Researcher: The target is a carboxymuconolactone decarboxylase family protein from Actinomycetota.

Target sequence: MGAAMAENGEKVMGRFLGAENVERGQAFLEALDPELHRYVIEFVYGQVYSGDVLDPKTRALCTVAMLACLDQQLQLAVYARSARRLGASEDEIREVLRQVAVYGGFPCAWNALATMKRALANAPDISA

Starting minibinder: SDILDELASPNAPRSPQGVVAMFMRIYFDILAGLGAPEEIRRRIDRTEAILRRHARSDEFTPDERRELAALLPLADALRRLLAQ

The two are predicted to dock like this:
Amino acid sequence: MGAAMAENGEKVMGRFLGAENVERGQAFLEALDPELHRYVIEFVYGQVYSGDVLDPKTRALCTVAMLACLDQQLQLAVYARSARRLGASEDEIREVLRQVAVYGGFPCAWNALATMKRALANAPDISA
Amino acid sequence: SDILDELASPNAPRSPQGVVAMFMRIYFDILAGLGAPEEIRRRIDRTEAILRRHARSDEFTPDERRELAALLPLADALRRLLAQ
């Protein structure tokens, strides 16, 4: 377990979730389970999400598509906002969610579109 | 939400897993910017109150009560996340 890996994971987490959510958001995960917290910081953000072949916007859109197909609406709301933070337009997110109907089915696509509209309705211009 | 109100009722899930699910829903709502901060704070308070009641209830075994009580820090962590 390296301090450098944890620091990188925190930086990348802030990129996707907003820097303001990193310190206090980690505290919740640590209180829930210290091992899961370590995996989220070091593996998810410190390794998988810190790769540079996909730019962060593309990675966020892929995440939106995967969560929509898995019908994971709570996490989808978070990553729809992440995609906006990283420069995706609402139209780009909507197009991704249309593709969800092909493999996730129309119910997943409808649920995901509704979640996106709700999550982005009160979001100021995050991408700016 | 209607689901969280249902889980907060006297007939809410009695397991530690159910309480964790209630807190996880609040966590993701905060990260997604969903819900007014005052309403979210009330949801945290209600969930904590149910947790404290269950952690003292003879309806649960001593082990179950200890597991439930161990979840109380999640409420404080959510309040800190909400306050930023």

Modeller: Every structure and binding outcome here is computed, not measured.

Researcher: R41Q changes the binder's Arg41, in helix 3, which has no steady target contact. Is it worth pursuing for binding?

Modeller: Not for binding; the prediction is about the same. Gln41 makes no lasting contact either, so the lost charge probably matters little. The starting design remains the template.

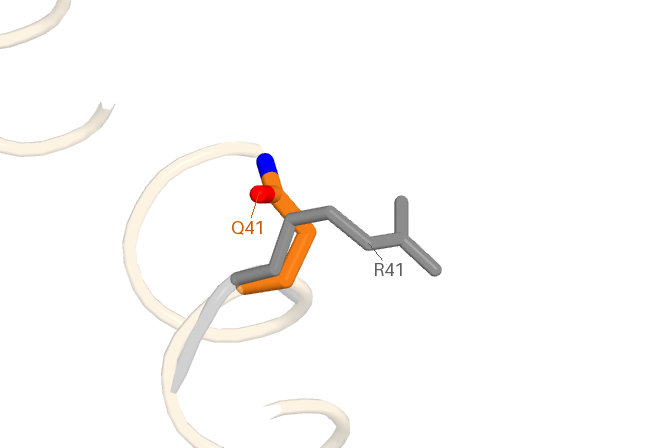
R41Q, with no target residue near enough to draw; close-ups show old side chains in gray, new ones in orange and target residues in blue. Dashes in these pictures mark polar contacts in a single prediction; the description keeps to bonds found in a majority of the models.

Researcher: The binder's Leu31, in helix 2, packs against target Asn21 and Val78, and its Leu78, in helix 4, against target Phe28. Hypothetically, would L31R/L78F make binding worse or better?

Modeller: Far worse, in the prediction, with no reliable placement on the target. A charge beside the target's valine or extra bulk against its phenylalanine could be responsible, but this mutant can't separate them.

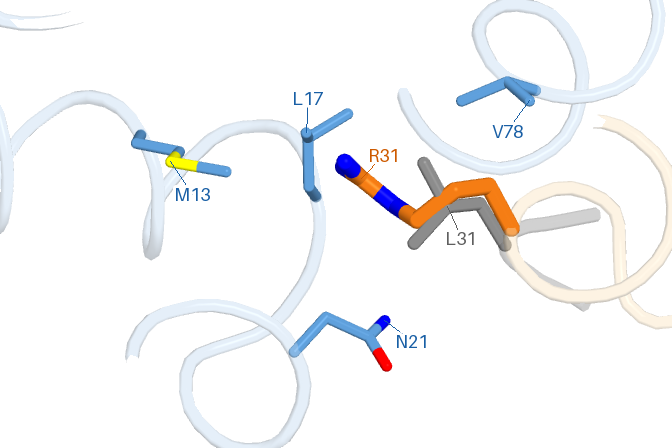
L31R laid onto the template's pose, with target Met13, Leu17, Asn21 and Val78.

Researcher: Binder Phe23, in helix 2, also rests on target Phe28. What's F23I likely to do to binding?

Modeller: Likely diminish it. Ile23 still reaches that ring, but a smaller, branched side chain probably covers it less well. Binder Leu31 gains a backbone hydrogen bond to target Asn21, while binder Gln84 loses its hold on target Glu20 and Arg24.

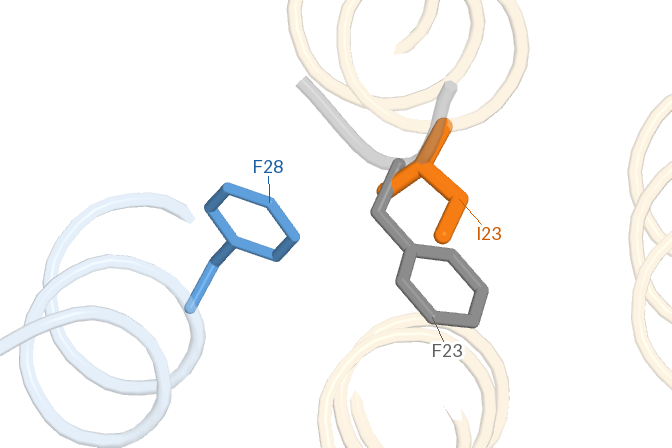
F23I beside target Phe28.

Researcher: Arg25, in the binder's helix 2, lies against target Leu74. Is R25V worth pursuing?

Modeller: Not for predicted binding, which hardly moves. Val25 touches the same leucine, suggesting that this contact needs only some nonpolar surface, whether from valine or from arginine's stem.

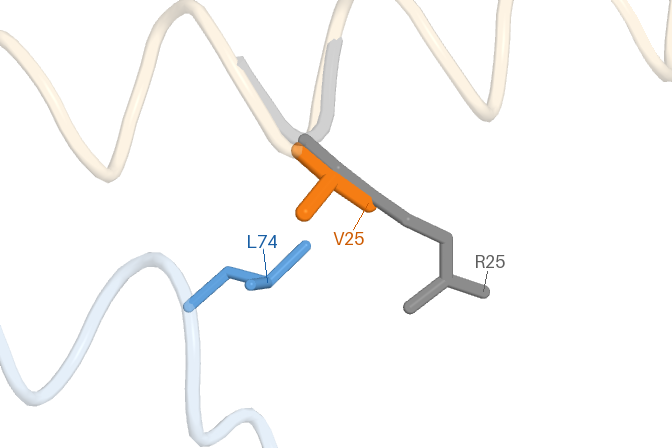
R25V beside target Leu74.

Researcher: Tyr27, on the same binder helix, hydrogen-bonds to the backbone of target Gly25 and packs against Gly25, Phe28 and Leu29. Would Y27E make binding worse or better?

Modeller: Much worse, as modelled, and the binder's position becomes uncertain. Glutamate removes the ring and brings a charge to a largely nonpolar patch, where shedding water is probably costly.

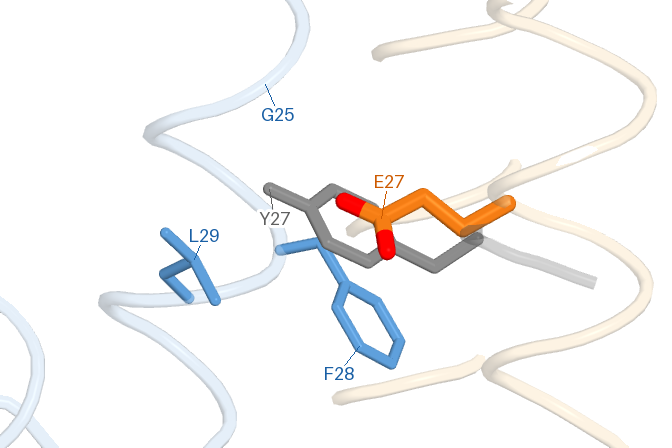
Y27E with target Gly25, Phe28 and Leu29.

Researcher: What's L78I likely to do, given that binder Leu78 sits against target Phe28?

Modeller: Likely weaken binding. Ile78 keeps the contact, but hydrogen bonds from binder Arg80 to target Arg24 and from binder Gln84 to target Glu20 disappear. Isoleucine branches closer to the backbone than leucine, which may alter how helix 4 sits.

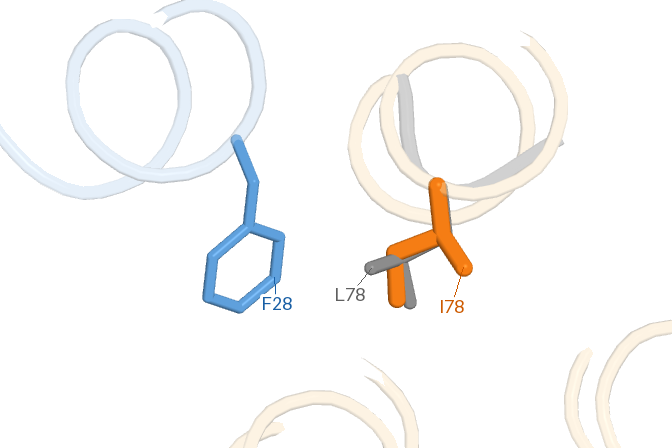
L78I beside target Phe28.

Researcher: Y27I puts a nonpolar residue where binder Tyr27 meets target Gly25, Phe28 and Leu29. Is that worth pursuing?

Modeller: No, it is predicted to bind far worse, without a dependable docking position. Since isoleucine fares as poorly as glutamate, charge can't be the whole explanation. The site probably needs the reach and flat face of the ring.

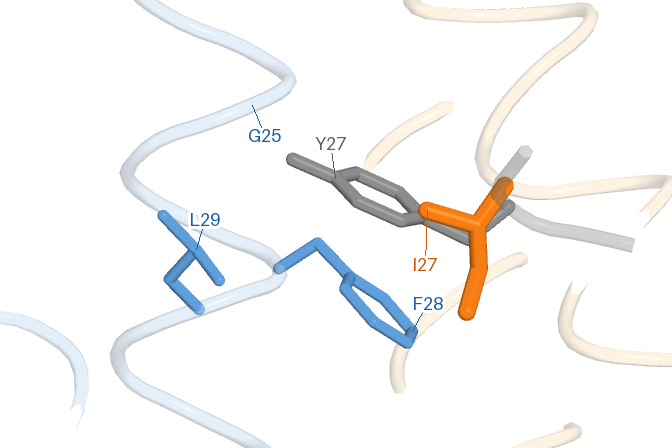
Y27I with target Gly25, Phe28 and Leu29.

Researcher: The binder's own Phe28, in helix 2, contacts target Leu74, Gln75 and Val78. Would F28L bind worse or better?

Modeller: Neither, by the prediction. Leu28 keeps those partners, so a ring seems optional here. Binder Ala77 picks up target Ala27, while binder Tyr27 loses contact with target Gly25, and binder Arg80 its hydrogen bond to target Arg24. The template stays unchanged.

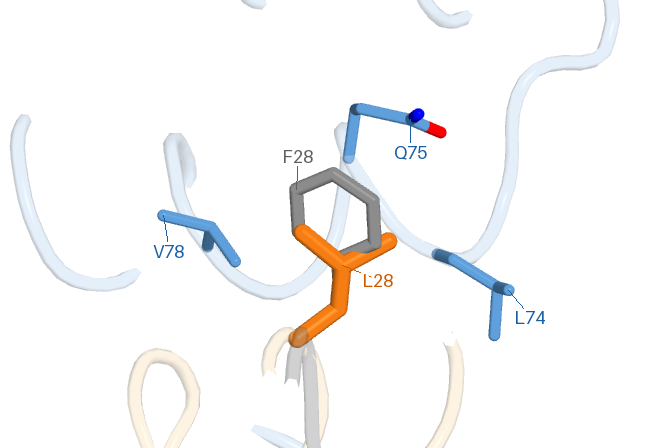
F28L with target Leu74, Gln75 and Val78.

Researcher: Binder Leu78 touches target Phe28. The binder's terminal Gln84 hydrogen-bonds to target Asn21 and the Glu20 backbone, and leans on Arg24. What's L78I/Q84G likely to do?

Modeller: Likely reduce binding. Ile78 still meets the ring, but Gly84 only grazes target Arg24. Binder Leu34 also loses target Ala119, and binder Arg80 its hydrogen bond. L78I is already unfavorable alone, so the blame can't be pinned on glycine.

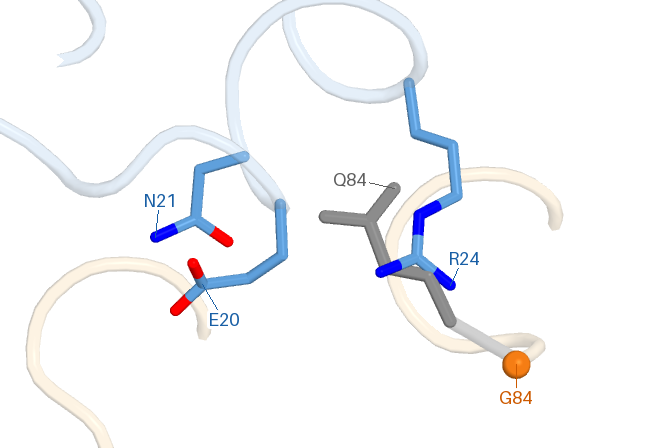
Q84G with target Glu20, Asn21 and Arg24.

Researcher: In the binder's helix 4, Leu78 covers target Phe28 and Leu81 packs against target Arg24. Is L78E/L81N worth pursuing?

Modeller: No, computed binding is worse. Glu78 still touches target Phe28 and forms a salt bridge with Arg24, to which Asn81 also hydrogen-bonds. But binder Tyr27 shifts toward target Asn21, losing Leu29 and its Gly25 hydrogen bond, and binder Ala32 loses its bond to target Arg81. The new polar pairs apparently don't repay the loss of both leucines.

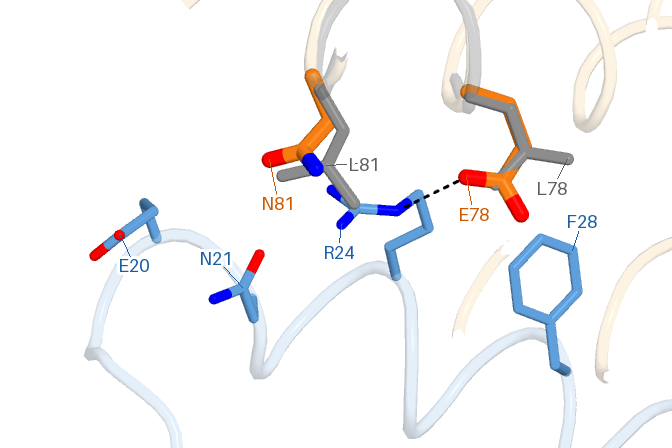
L78E/L81N, with the template laid onto the new pose, near target Glu20, Asn21, Arg24 and Phe28.

Researcher: Ala32, in the binder's helix 2, sits against target Ala77 and Val78, and its backbone hydrogen-bonds to target Arg81. Would A32T make binding worse or better?

Modeller: Worse, according to the model. Thr32 keeps those contacts and adds packing against Arg81, but binder Leu31 loses target Val78, binder Leu34 loses target Ala119, and binder Arg80's hydrogen bond goes. The larger side chain may prop the surfaces apart.

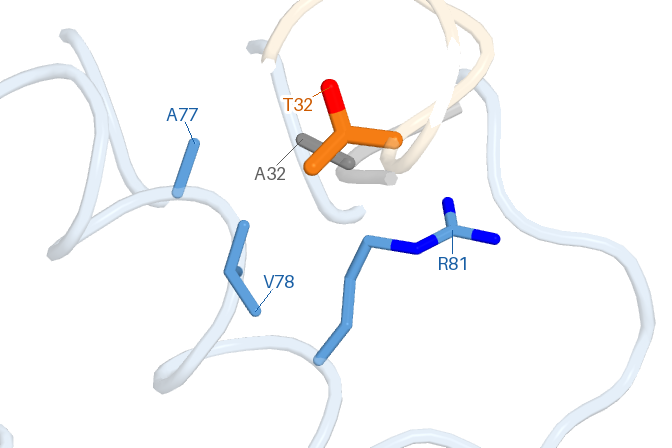
A32T with target Ala77, Val78 and Arg81.

Researcher: The binder's Leu74, in helix 4, lies across target Phe28, Ala31 and Leu32. What's L74M likely to do to binding?

Modeller: Likely enhance it. Met74 has the same partners, and its flexible, unbranched chain may fit them more closely. Binder Ala77 gains target Ala27, binder Leu81 gains target Asn21, and binder Ala83 makes a backbone hydrogen bond to target Arg24. Binder Arg80's bond and binder Tyr27's contact with target Gly25 are lost, so both seem dispensable. This mutant becomes the template.

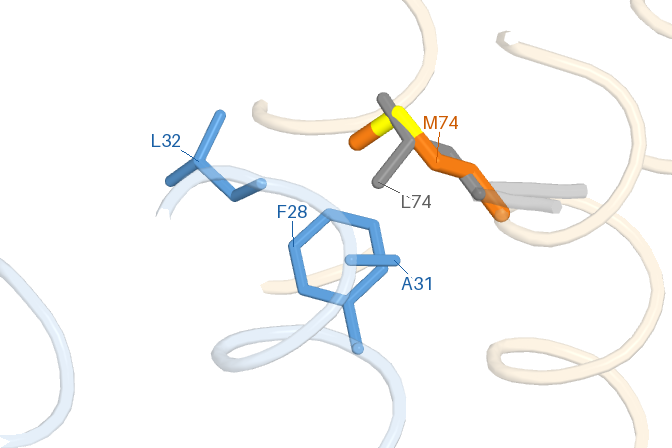
L74M with target Phe28, Ala31 and Leu32.

Researcher: In this template, binder Leu78 still meets target Phe28, while binder Arg80 only brushes target Arg24 and Ala27. Is L78E/R80Q worth pursuing?

Modeller: No, it is expected to bind worse. Gln80 is just as peripheral, and Glu78 touches the ring with no salt bridge. A carboxylate on that nonpolar surface is a plausible cause, though the two substitutions aren't separated.

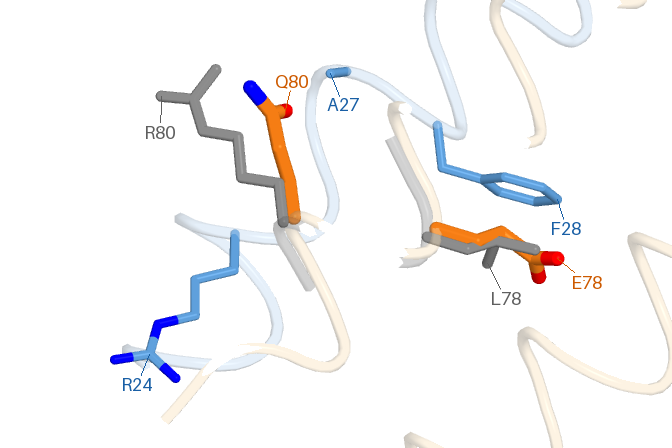
L78E/R80Q with target Arg24, Ala27 and Phe28.

Researcher: Would L78V, shortening that same binder leucine on target Phe28, make binding worse or better?

Modeller: Far worse, the model says. Val78 still touches the ring, and binder Tyr27, Arg80 and Gln84 regain earlier contacts, but binder Met24 loses target Leu32 and binder Ala83 its hydrogen bond. Like isoleucine, valine branches near the backbone and suits helices less well, so leucine's shape probably matters as well as its hydrophobicity.

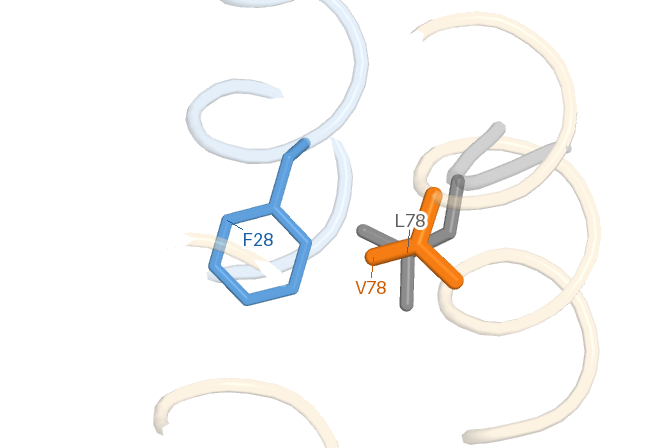
L78V beside target Phe28.

Researcher: Binder Leu31 sits against target Asn21 and Val78. What's L31W likely to do?

Modeller: Likely diminish binding sharply; no convincing bound arrangement emerges. Tryptophan is probably too large for the space between those target helices. Crowding would also fit the earlier mutant carrying arginine here.

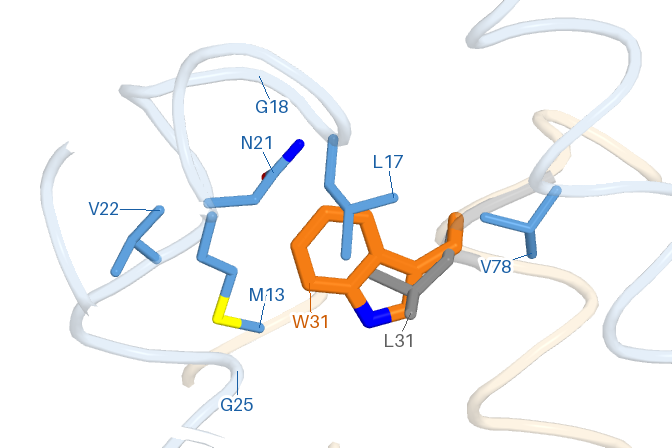
L31W with target Met13, Leu17, Gly18, Asn21, Val22, Gly25 and Val78.

Researcher: Ala77, in the binder's helix 4, contacts target Ala27 and Phe28. Is A77G worth pursuing?

Modeller: Yes, it is predicted to bind better. Gly77 only skims target Arg24, Ala27 and Phe28, but binder Leu81 now reaches target Gly25. Glycine usually destabilizes a helix, yet losing the methyl may let this one settle closer. The template now carries L74M/A77G.

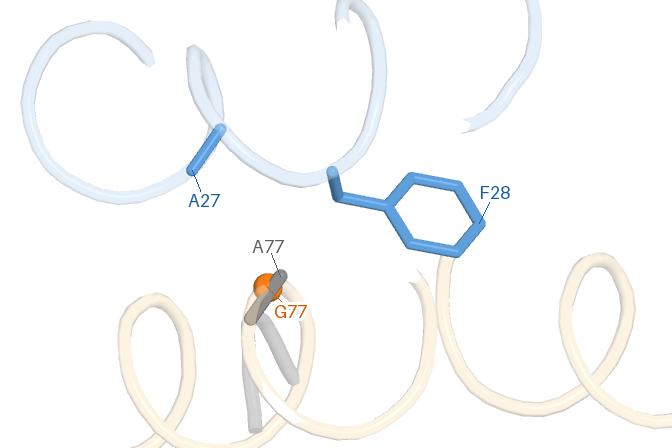
A77G with target Ala27 and Phe28.

Researcher: Ala12 is in a binder loop with no persistent target contact. Would A12P make binding worse or better?

Modeller: Neither, as computed. Pro12 also stays off the interface, and any stiffening of the loop seems to matter little. It isn't carried forward.

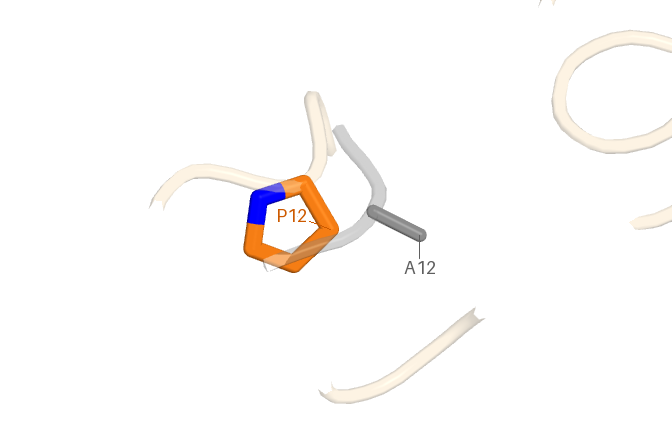
A12P, with no target residue close enough to draw.

Researcher: Neither Val19 in the binder's helix 2 nor Leu82 in its helix 4 steadily touches the target. What's V19F/L82A likely to do to binding?

Modeller: Likely improve it, so both join the template. Phe19 and Ala82 make no steady target contact either, leaving the gain unexplained. Repacking within the binder is possible, and neither substitution can be credited alone.

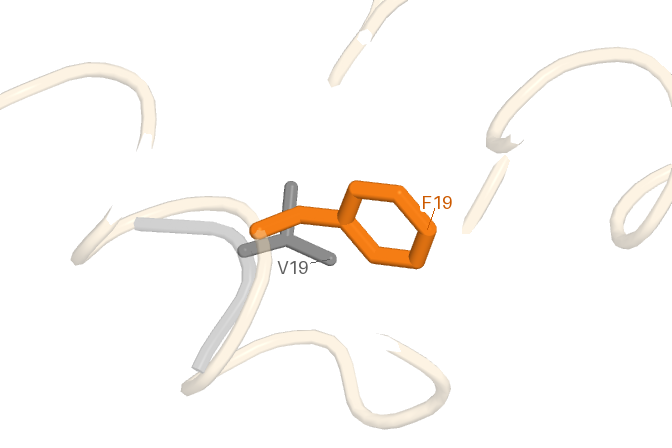
V19F, with no target residue within drawing range.

Researcher: Which design comes out best overall?

Modeller: V19F/L74M/A77G/L82A, with a confidently modelled interface and far better predicted binding than the start.

Final sequence: SDILDELASPNAPRSPQGFVAMFMRIYFDILAGLGAPEEIRRRIDRTEAILRRHARSDEFTPDERRELAALLPMADGLRRLAAQ

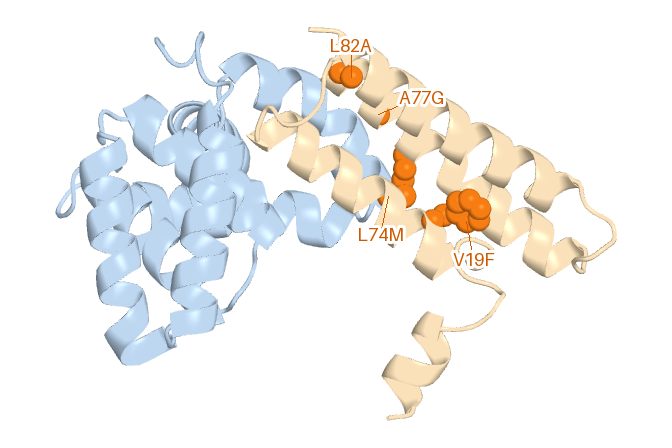
The final complex, with the target pale blue, the binder pale orange and side chains that differ from the start as orange spheres.

Researcher: What does this target want from a binder?

Modeller: The predictions favor well-fitted nonpolar coverage of target Phe28 and its neighbors by binder Phe23, Met24, Tyr27, Met74 and Leu78. They prefer rings at binder positions 23 and 27, methionine at 74, leucine at 78 and glycine at 77. Binder Leu81 extends the interface over target Asn21, Arg24 and Gly25.

Around target Val78, they favor leucine at binder position 31, little bulk at 32, and either phenylalanine or leucine at 28. Binder Leu34 adds packing against target Arg118 and Ala119.

They argue against shrinking binder Tyr27, enlarging Leu31 or Ala32, putting isoleucine or valine at 78, and trading helix 4's interface leucines for polar residues, even when a salt bridge results.